Tuning a minibinder against a DUF4325 domain protein

The target is a DUF4325 domain-containing protein from Burkholderiales.

Target sequence: MVNIHIKDLVPSASSYADGEVIFKLISEKVAAGEDVVVSFKEIPATPSAFINSAFVRLLEVTSIQNIQQHLKIVDSTKFINDLIKSRLLFASTRH

Starting binder: SSLPEKVRERVERIRELAEKLEGEELKRKLREIKREFEAEREGYSKHSAAFEMLLIGINELIAAVDGDPEEREFAEPMLELAGKYLVEALEED

Predicted complex (target, then binder):
Amino acid sequence: MVNIHIKDLVPSASSYADGEVIFKLISEKVAAGEDVVVSFKEIPATPSAFINSAFVRLLEVTSIQNIQQHLKIVDSTKFINDLIKSRLLFASTRH
Amino acid sequence: SSLPEKVRERVERIRELAEKLEGEELKRKLREIKREFEAEREGYSKHSAAFEMLLIGINELIAAVDGDPEEREFAEPMLELAGKYLVEALEED
């Protein structure tokens, strides 16, 4: 199990490039079925670009089912949670 | 009118403008509404996270106006959701 604190790695969490930092740390682990916890502590707002590169991009290397089983988002606002879920679901159905 | 009512009215106006306008005219109108929110920023200070997500949503809709049709299809519901969460936060005051 891997624990990632976004604030410690990319303090603003505000760009596609910021999200790529997170993606590179988690992608192989999630694809291999390892549990990964990503914390949004101290990140109250983030744009779609960050969410797309950090999380939605995981669909390039694994299935939505594997992401749902092994990626846990914690300490996030309800809005951020709903945004991540909706973007993942939409992207998974547009393959 | 109250802050929640202002948010509802402006988000509804954005939706109406997006149905009627396109291109640079739509972007100009969206920027005007964004400036109205920014002018009242201090009124949202207790709910800054929800307020910033709303501003991000407006910016993403502006960027999507001339972009891929799918980007707009997602920007509009995202903006409505941001408005809903801001209204809910303000009404809990």
């Amino acid at each position: 199990m891997v624990n990632i604190h976004i604030k410690d790695l990319v303090p603003s969490a505000s760009s596609y490039a910021d999200g790529e930092v997170i993606f590179k740390l988690i992608s192989e682990k999630v694809a291999a079925g390892e549990d990964v916890v990503v914390s949004f502590k101290e990140i109250p707002a983030t744009p779609s670009a960050f969410i797309n590169s950090a999380f939605v991009r995981l669909l390039e290397v694994t299935s939505i089912q594997n992401i749902q089983q092994h990626l846990k988002i914690v300490d996030s606002t309800k809005f951020i949670n709903d945004l991540i879920k909706s973007r993942l679901l939409f992207a998974s159905t547009r393959h | 009118s109250s802050l929640p009512e202002k948010v509802r009215e402006r988000v509804e106006r954005i939706r109406e403008l997006a149905e009627k306008l396109e291109g640079e005219e739509l972007k100009r109108k969206l920027r005007e509404i964004k400036r109205e929110f920014e002018a009242e920023r201090e009124g949202y200070s207790k709910h800054s996270a929800a307020f910033e997500m709303l501003l991000i949503g407006i910016n993403e809709l502006i960027a999507a106006v001339d972009g891929d049709p799918e980007e707009r299809e997602f920007a509009e519901p995202m903006l409505e959701l941001a408005g809903k969460y801001l209204v809910e936060a303000l009404e809990e005051d």

Every structure and binding effect described here is computed, and none is measured.

Would the M53F, E60N variant bind better or worse than the starting design, our first template? Prediction: far worse, and the complex cannot be placed reliably. In the template, binder M53 rests against target A45 and F79, while E60, on the same third helix, hydrogen-bonds to the side chain and backbone of target S48. Phenylalanine is stiffer than methionine, and asparagine is shorter than glutamate and uncharged, so either swap could spoil the fit.

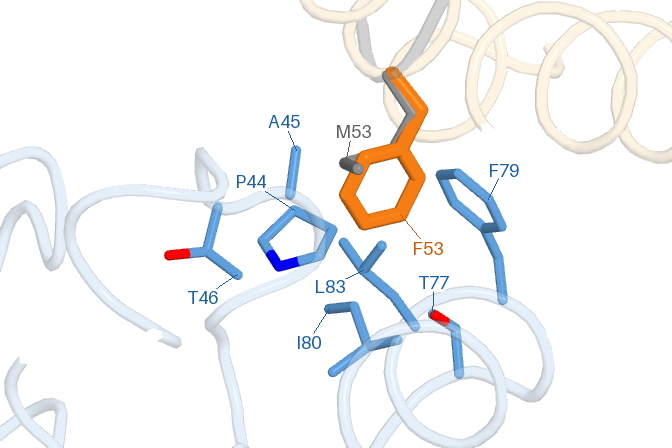
M53F overlaid on the template's pose near target A45 and F79, with the old side chain gray, the new one orange and target residues blue. Here and below, any dashes link polar atoms that lie close in one sampled model; the text follows the consensus of the predictions, so the two can differ.

Is the E60M, F74W variant a gain or a loss? Prediction: a large loss, with no dependable binding arrangement. Methionine cannot reproduce the hydrogen bonds from E60 to target S48. On the binder's fourth helix, F74 lies against target F90, where tryptophan would need more room.

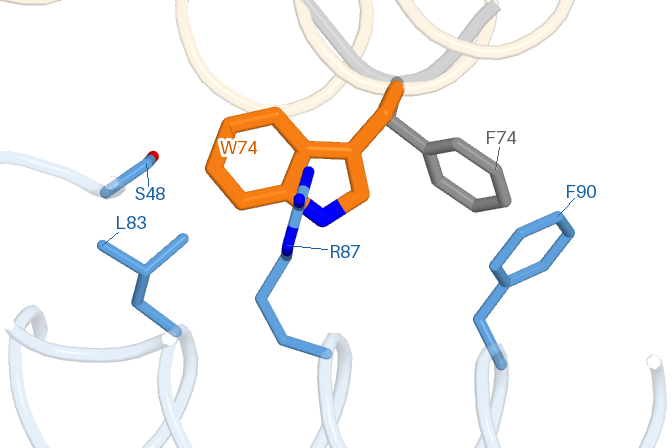
F74W overlaid on the template's pose, with target L83, R87 and F90.

Does F74N with P77D weaken binding? Prediction: no, it strengthens it greatly. Binder position 74 trades its contact with target F90 for contact with R87, including a hydrogen bond involving the backbone. P77 had no lasting contact, whereas D77 forms a salt bridge with that same arginine. Polar partners plausibly suit this positive patch, and removing a proline may also steady the fourth helix. Both swaps enter the template.

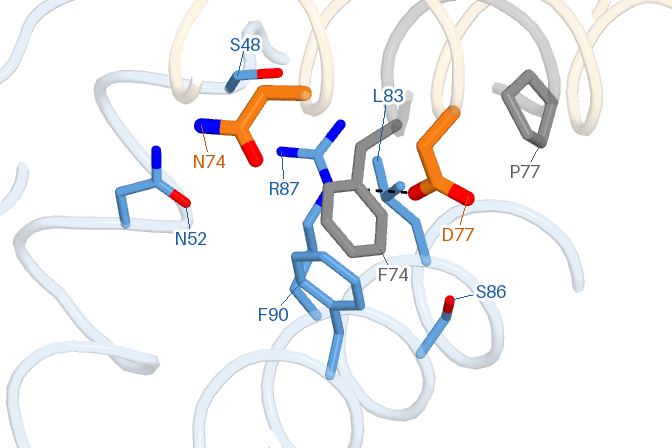
F74N and P77D near target N52, R87 and F90.

What are S45P, E52L and E71Y likely to do to binding? Prediction: diminish it sharply. Binder positions 45, in a loop, and 71, in the fourth helix, stay clear of the target before and after. L52 leans on target A45, which E52 only grazed, but binder I56 loses its own contact with that alanine. This small exchange hardly explains so large a drop.

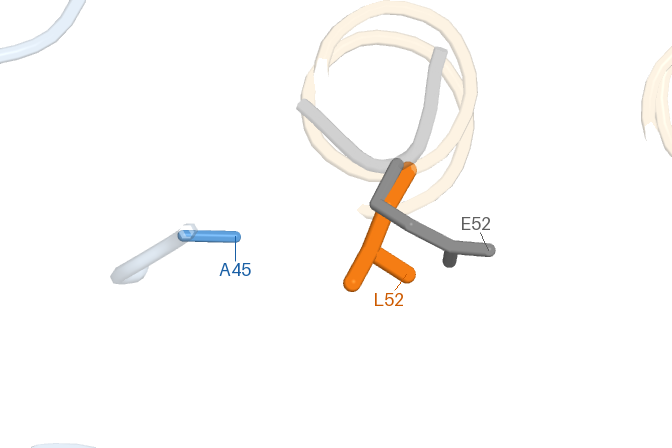
E52L beside target A45.

Would the P4A, M78S variant bind better or worse than the template? Prediction: much worse, with the binder's placement uncertain. Binder P4 sits in the first helix and has no regular contact with the target. M78, in the fourth, nestles against target P47 and L83, which serine is probably too short to reach. Losing that packing may hurt in this setting, though the swaps are not separated.

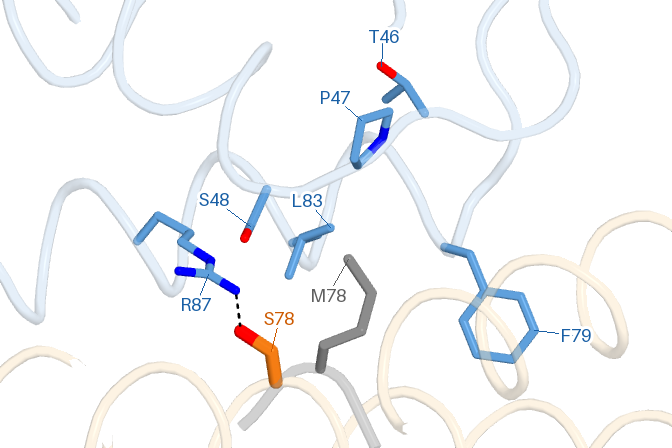
M78S near target P47, F79 and L83.

Do A49V and E60Q add up to a gain or a loss? Prediction: a heavy loss, and no trustworthy complex emerges. Binder A49, in the third helix, touches target P44, and valine adds a branch that helices tolerate less well. Glutamine keeps the length of E60 but drops its charge, which may weaken the hydrogen bonds to target S48.

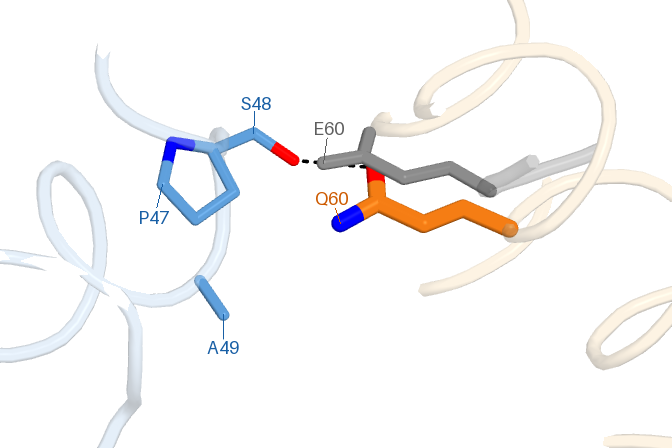
E60Q beside target P47, S48 and A49.

Does E73R with M78V weaken binding? Prediction: yes, severely. Binder E73, in the fourth helix, has a salt bridge with target R94, while R73 finds no lasting partner. V78 gives up methionine's packing against target P47 and L83 and only brushes S48, F79, L83 and R87. A short, branched side chain may fill this space poorly, with nothing gained to compensate.

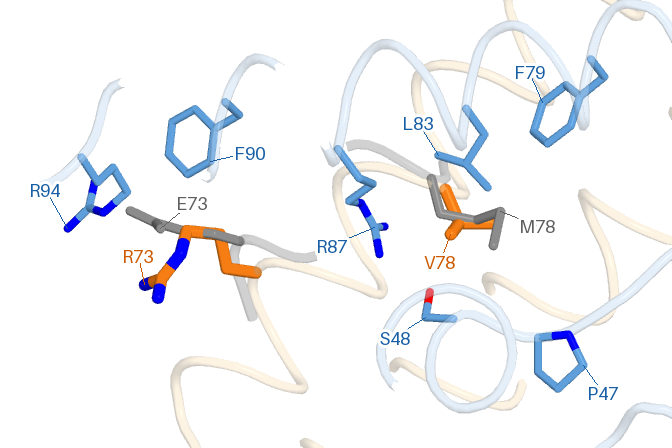
M78V and E73R with target P47, L83 and R94.

What are I56Y, E60I and E73L likely to do? Prediction: greatly reduce binding, leaving its geometry unresolved. Binder I56, in the third helix, fits against the target's A45, T46 and P47 loop, where tyrosine may be too big. The other two swaps remove the carboxylates that engage target S48 and R94.

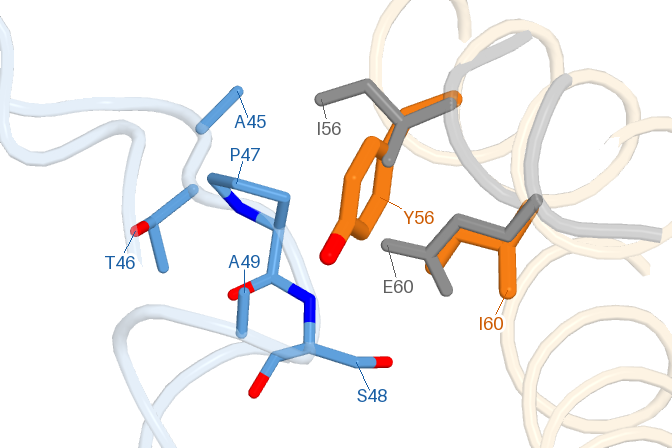
I56Y and E60I overlaid on the template's pose, along target A45 to A49.

Would the I56D, E73L variant bind better or worse? Prediction: far worse, with no settled placement. Binder E60 is intact this time, but aspartate puts a charge where I56 met the largely nonpolar surface around target P47, which is probably costly. Leucine also cannot keep the salt bridge to target R94.

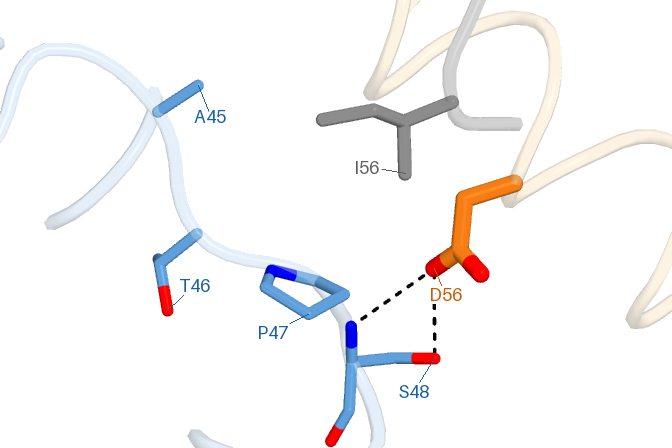
I56D beside target A45, T46 and P47.

Is the E52K, E73R variant a gain or a loss? Prediction: seemingly neither, so the template stays. Binder K52 lies against target A45, which E52 only skimmed. R73 loses the salt bridge and sits near the like charge of target R94, but gains contact with F90. That salt bridge therefore looks dispensable, which turns suspicion toward the swaps that accompanied earlier changes at binder position 73.

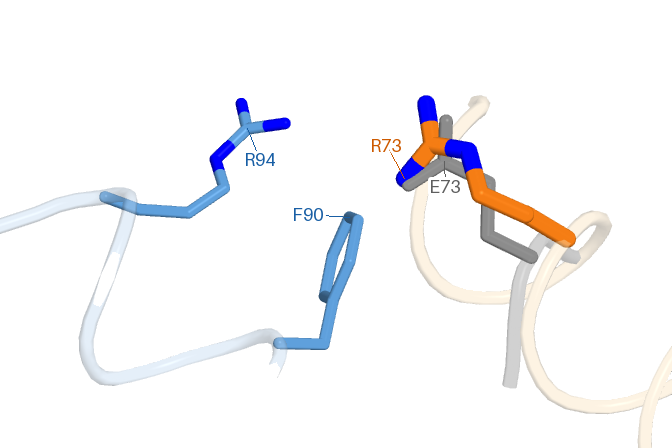
E73R with target F90 and R94.

Does N74Y with A82S weaken binding? Prediction: yes, considerably, and the model offers no reliable complex. Tyrosine returns a large ring to the spot where binder N74 engages target R87. Serine brings a hydroxyl to where A82, in the binder's fourth helix, meets the nonpolar ring of target F79. Either mismatch could be responsible.

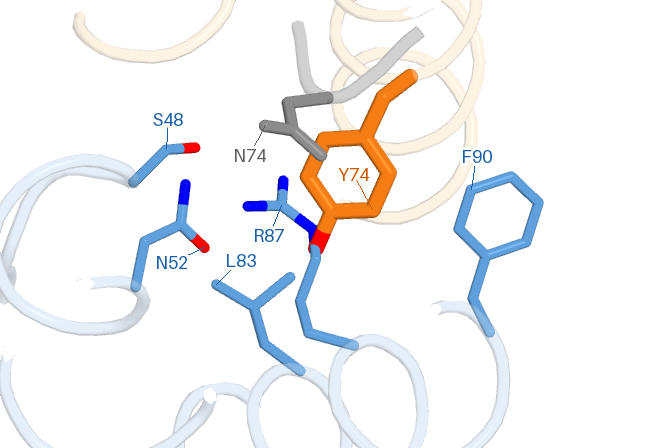
N74Y overlaid on the template's pose near target N52, R87 and F90.

What are M53Y and M78D likely to do to binding? Prediction: diminish it greatly, with the docking left in doubt. Binder M53 contacts target A45, T46 and F79, and a rigid ring may not follow the same path. D78 would bring a charge to the site where methionine meets the nonpolar target residues P47 and L83.

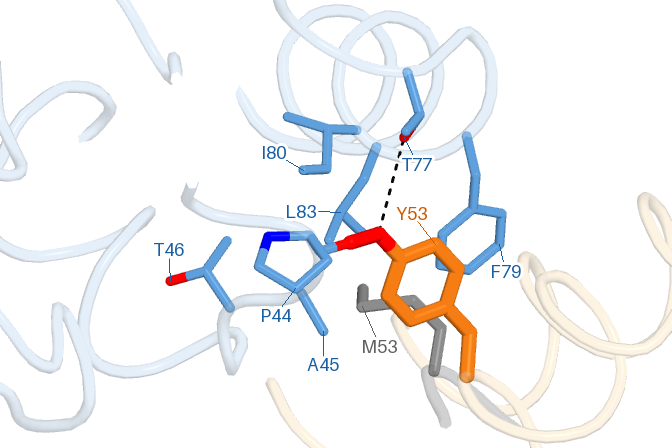
M53Y near target A45, T46 and F79.

Would the D77F, L81I variant bind better or worse than the template? Prediction: much worse, and no convincing arrangement is found. Phenylalanine cannot keep the salt bridge from binder D77 to target R87. One helical turn along, L81 touches target F79, and isoleucine branches closer to the backbone, which may disturb that contact.

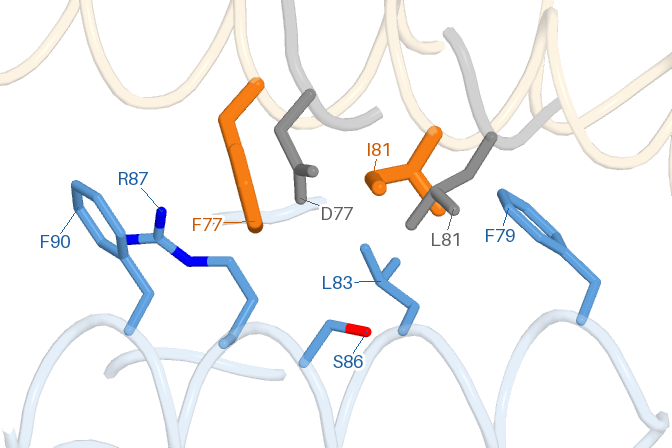
D77F and L81I with target F79, L83 and R87.

Are M53Q, M78S and L81K together a gain or a loss? Prediction: a gain, and all three join the template. Binder Q53 keeps methionine's contacts with target A45 and F79 and adds a hydrogen bond to the T46 backbone. K81 still lies against F79, presumably through its hydrocarbon stem. S78 only grazes the target, while binder E60 gains a hydrogen bond to the backbone of target A49.

M78S also appeared in a variant predicted to be far worse, so its effect may depend on the accompanying swaps. Here the new hydrogen bonds may outweigh the lost packing.

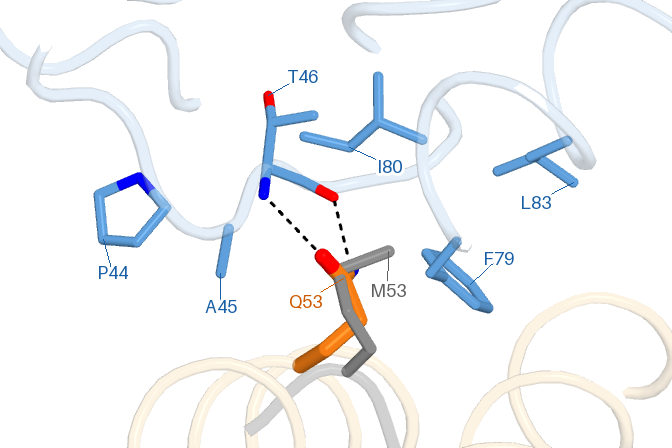
M53Q beside target A45, T46 and F79.

Does the Q53R, E60D, K81Y variant weaken binding? Prediction: yes, drastically, with no clear binding geometry. Arginine is longer than binder Q53 and may miss the target's T46 backbone. Aspartate keeps the charge of E60 but may fall short of target S48 and A49, and tyrosine adds bulk beside target F79.

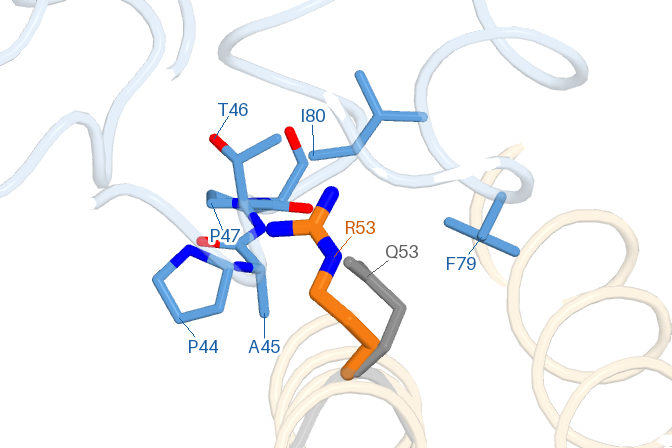
Q53R overlaid on the template's pose near target A45, T46 and F79.

What are E52A and A82L likely to do? Prediction: weaken binding greatly. Binder position 52 only grazes target A45 either way. L82 still touches target F79, but binder K81 loses its contact with that ring, and N74 loses its backbone hydrogen bond with target R87. The larger leucine may be wedging the fourth helix away.

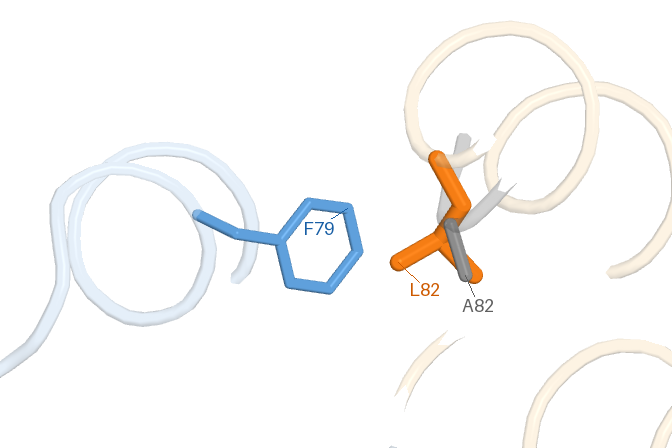
A82L beside target F79.

Would the Q53V, E60D, D77P variant bind better or worse? Prediction: far worse, and the binder finds no dependable position. Valine's side chain cannot hydrogen-bond to target T46, aspartate shortens the reach toward target S48 and A49, and proline removes the salt bridge to target R87. Any of these could contribute.

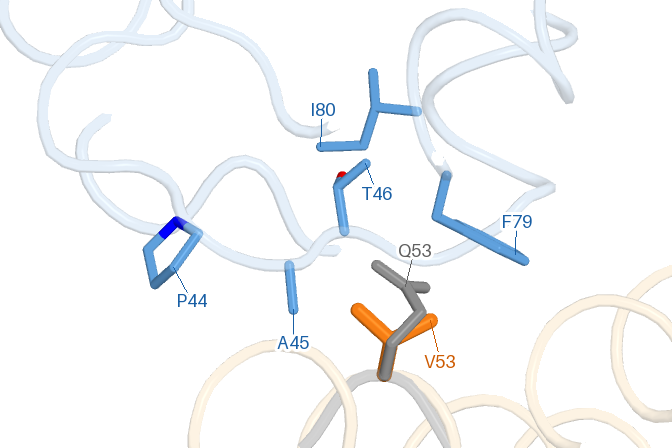
Q53V overlaid on the template's pose near target A45, T46 and F79.

Is the I56V, N74D variant a gain or a loss? Prediction: a gain, so both swaps pass into the template. The smaller binder V56 keeps contact with target T46 and P47 but lets go of A45. D74 keeps asparagine's interactions with target R87 and adds a hydrogen bond to target N52, and its negative charge plausibly suits the arginine. The improvement comes even though binder A49 loosens from target P44 and binder K81 now lies near the like charge of R87.

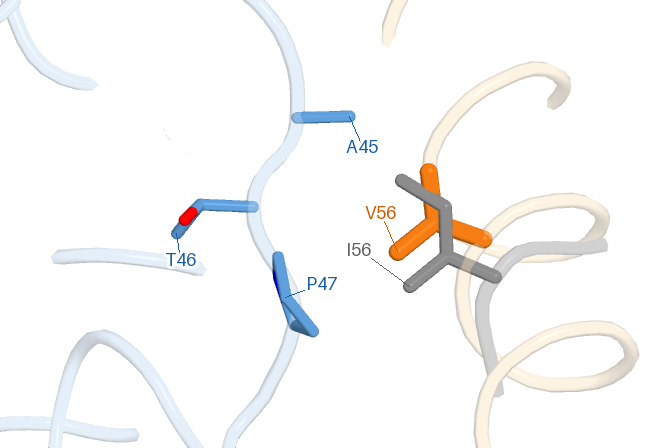
I56V beside target A45, T46 and P47.

Does A49D with Q53M weaken binding? Prediction: yes, by a wide margin. Binder D49 presses on target T77, which alanine only brushed. M53 touches target A45, F79 and now I80, but loses the hydrogen bond to T46. Binder S78 gains a hydrogen bond to target R87 and K81 no longer sits near that charge, yet binder Y85 loses its contact with target K78 and its hydrogen bond to D82. The losses at T46 and Y85 may outweigh the gains.

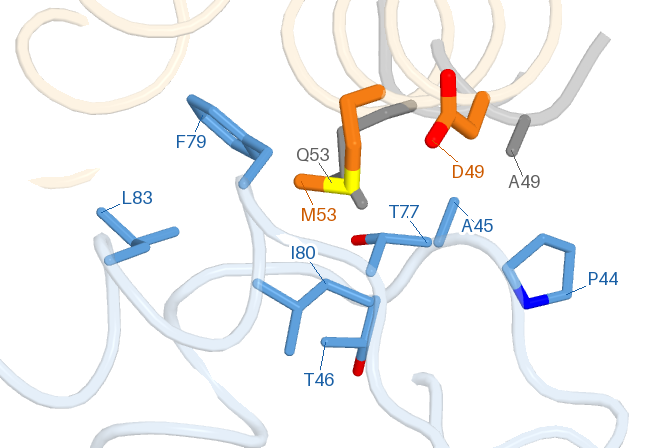
Q53M and A49D near target P44, T46, T77 and F79.

The best design overall is the template holding M53Q, I56V, F74D, P77D, M78S and L81K relative to the start. It is predicted to bind far better than the starting design, and its interface is modelled with confidence.

Final binder: SSLPEKVRERVERIRELAEKLEGEELKRKLREIKREFEAEREGYSKHSAAFEQLLVGINELIAAVDGDPEEREDAEDSLEKAGKYLVEALEED

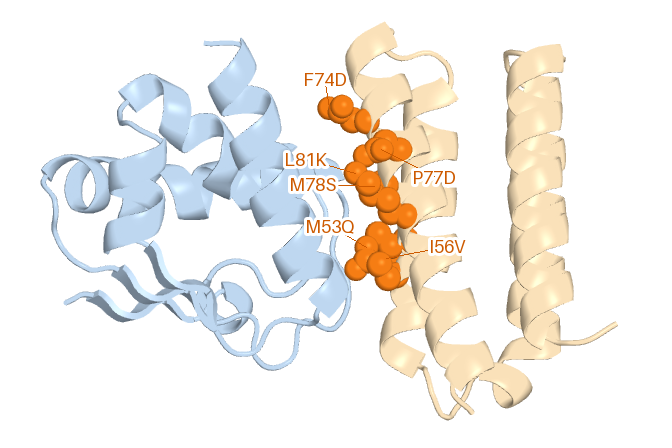
The final complex, with the target pale blue, the binder pale orange and the side chains that differ from the start as orange spheres.

So what does this target want? Since swaps always come in groups, each preference is an inference. On the binder's third helix, the predictions favor glutamine at 53, which can both lie against target F79 and hydrogen-bond to the T46 backbone, and a compact nonpolar residue such as valine at 56, against target P47. They favor keeping glutamate at 60 for target S48 and A49, as every variant replacing it is predicted to bind far worse.

On the fourth helix, the predictions favor aspartates at 74 and 77, around target N52 and R87. Target F79 is covered by the lysine at binder position 81, a small alanine at 82 and Y85, which also touches target K78 and hydrogen-bonds to D82. Serine serves at binder position 78 alongside Q53 and K81, and the salt bridge to target R94 appears optional.

The predictions argue against aromatic rings at binder positions 53, 56, 74 and 77, aspartate at 49, 56 or 78, and either extra bulk or a hydroxyl at 82. They favor modestly sized side chains on the target's nonpolar patches, with well-placed partners for its exposed backbone and for R87.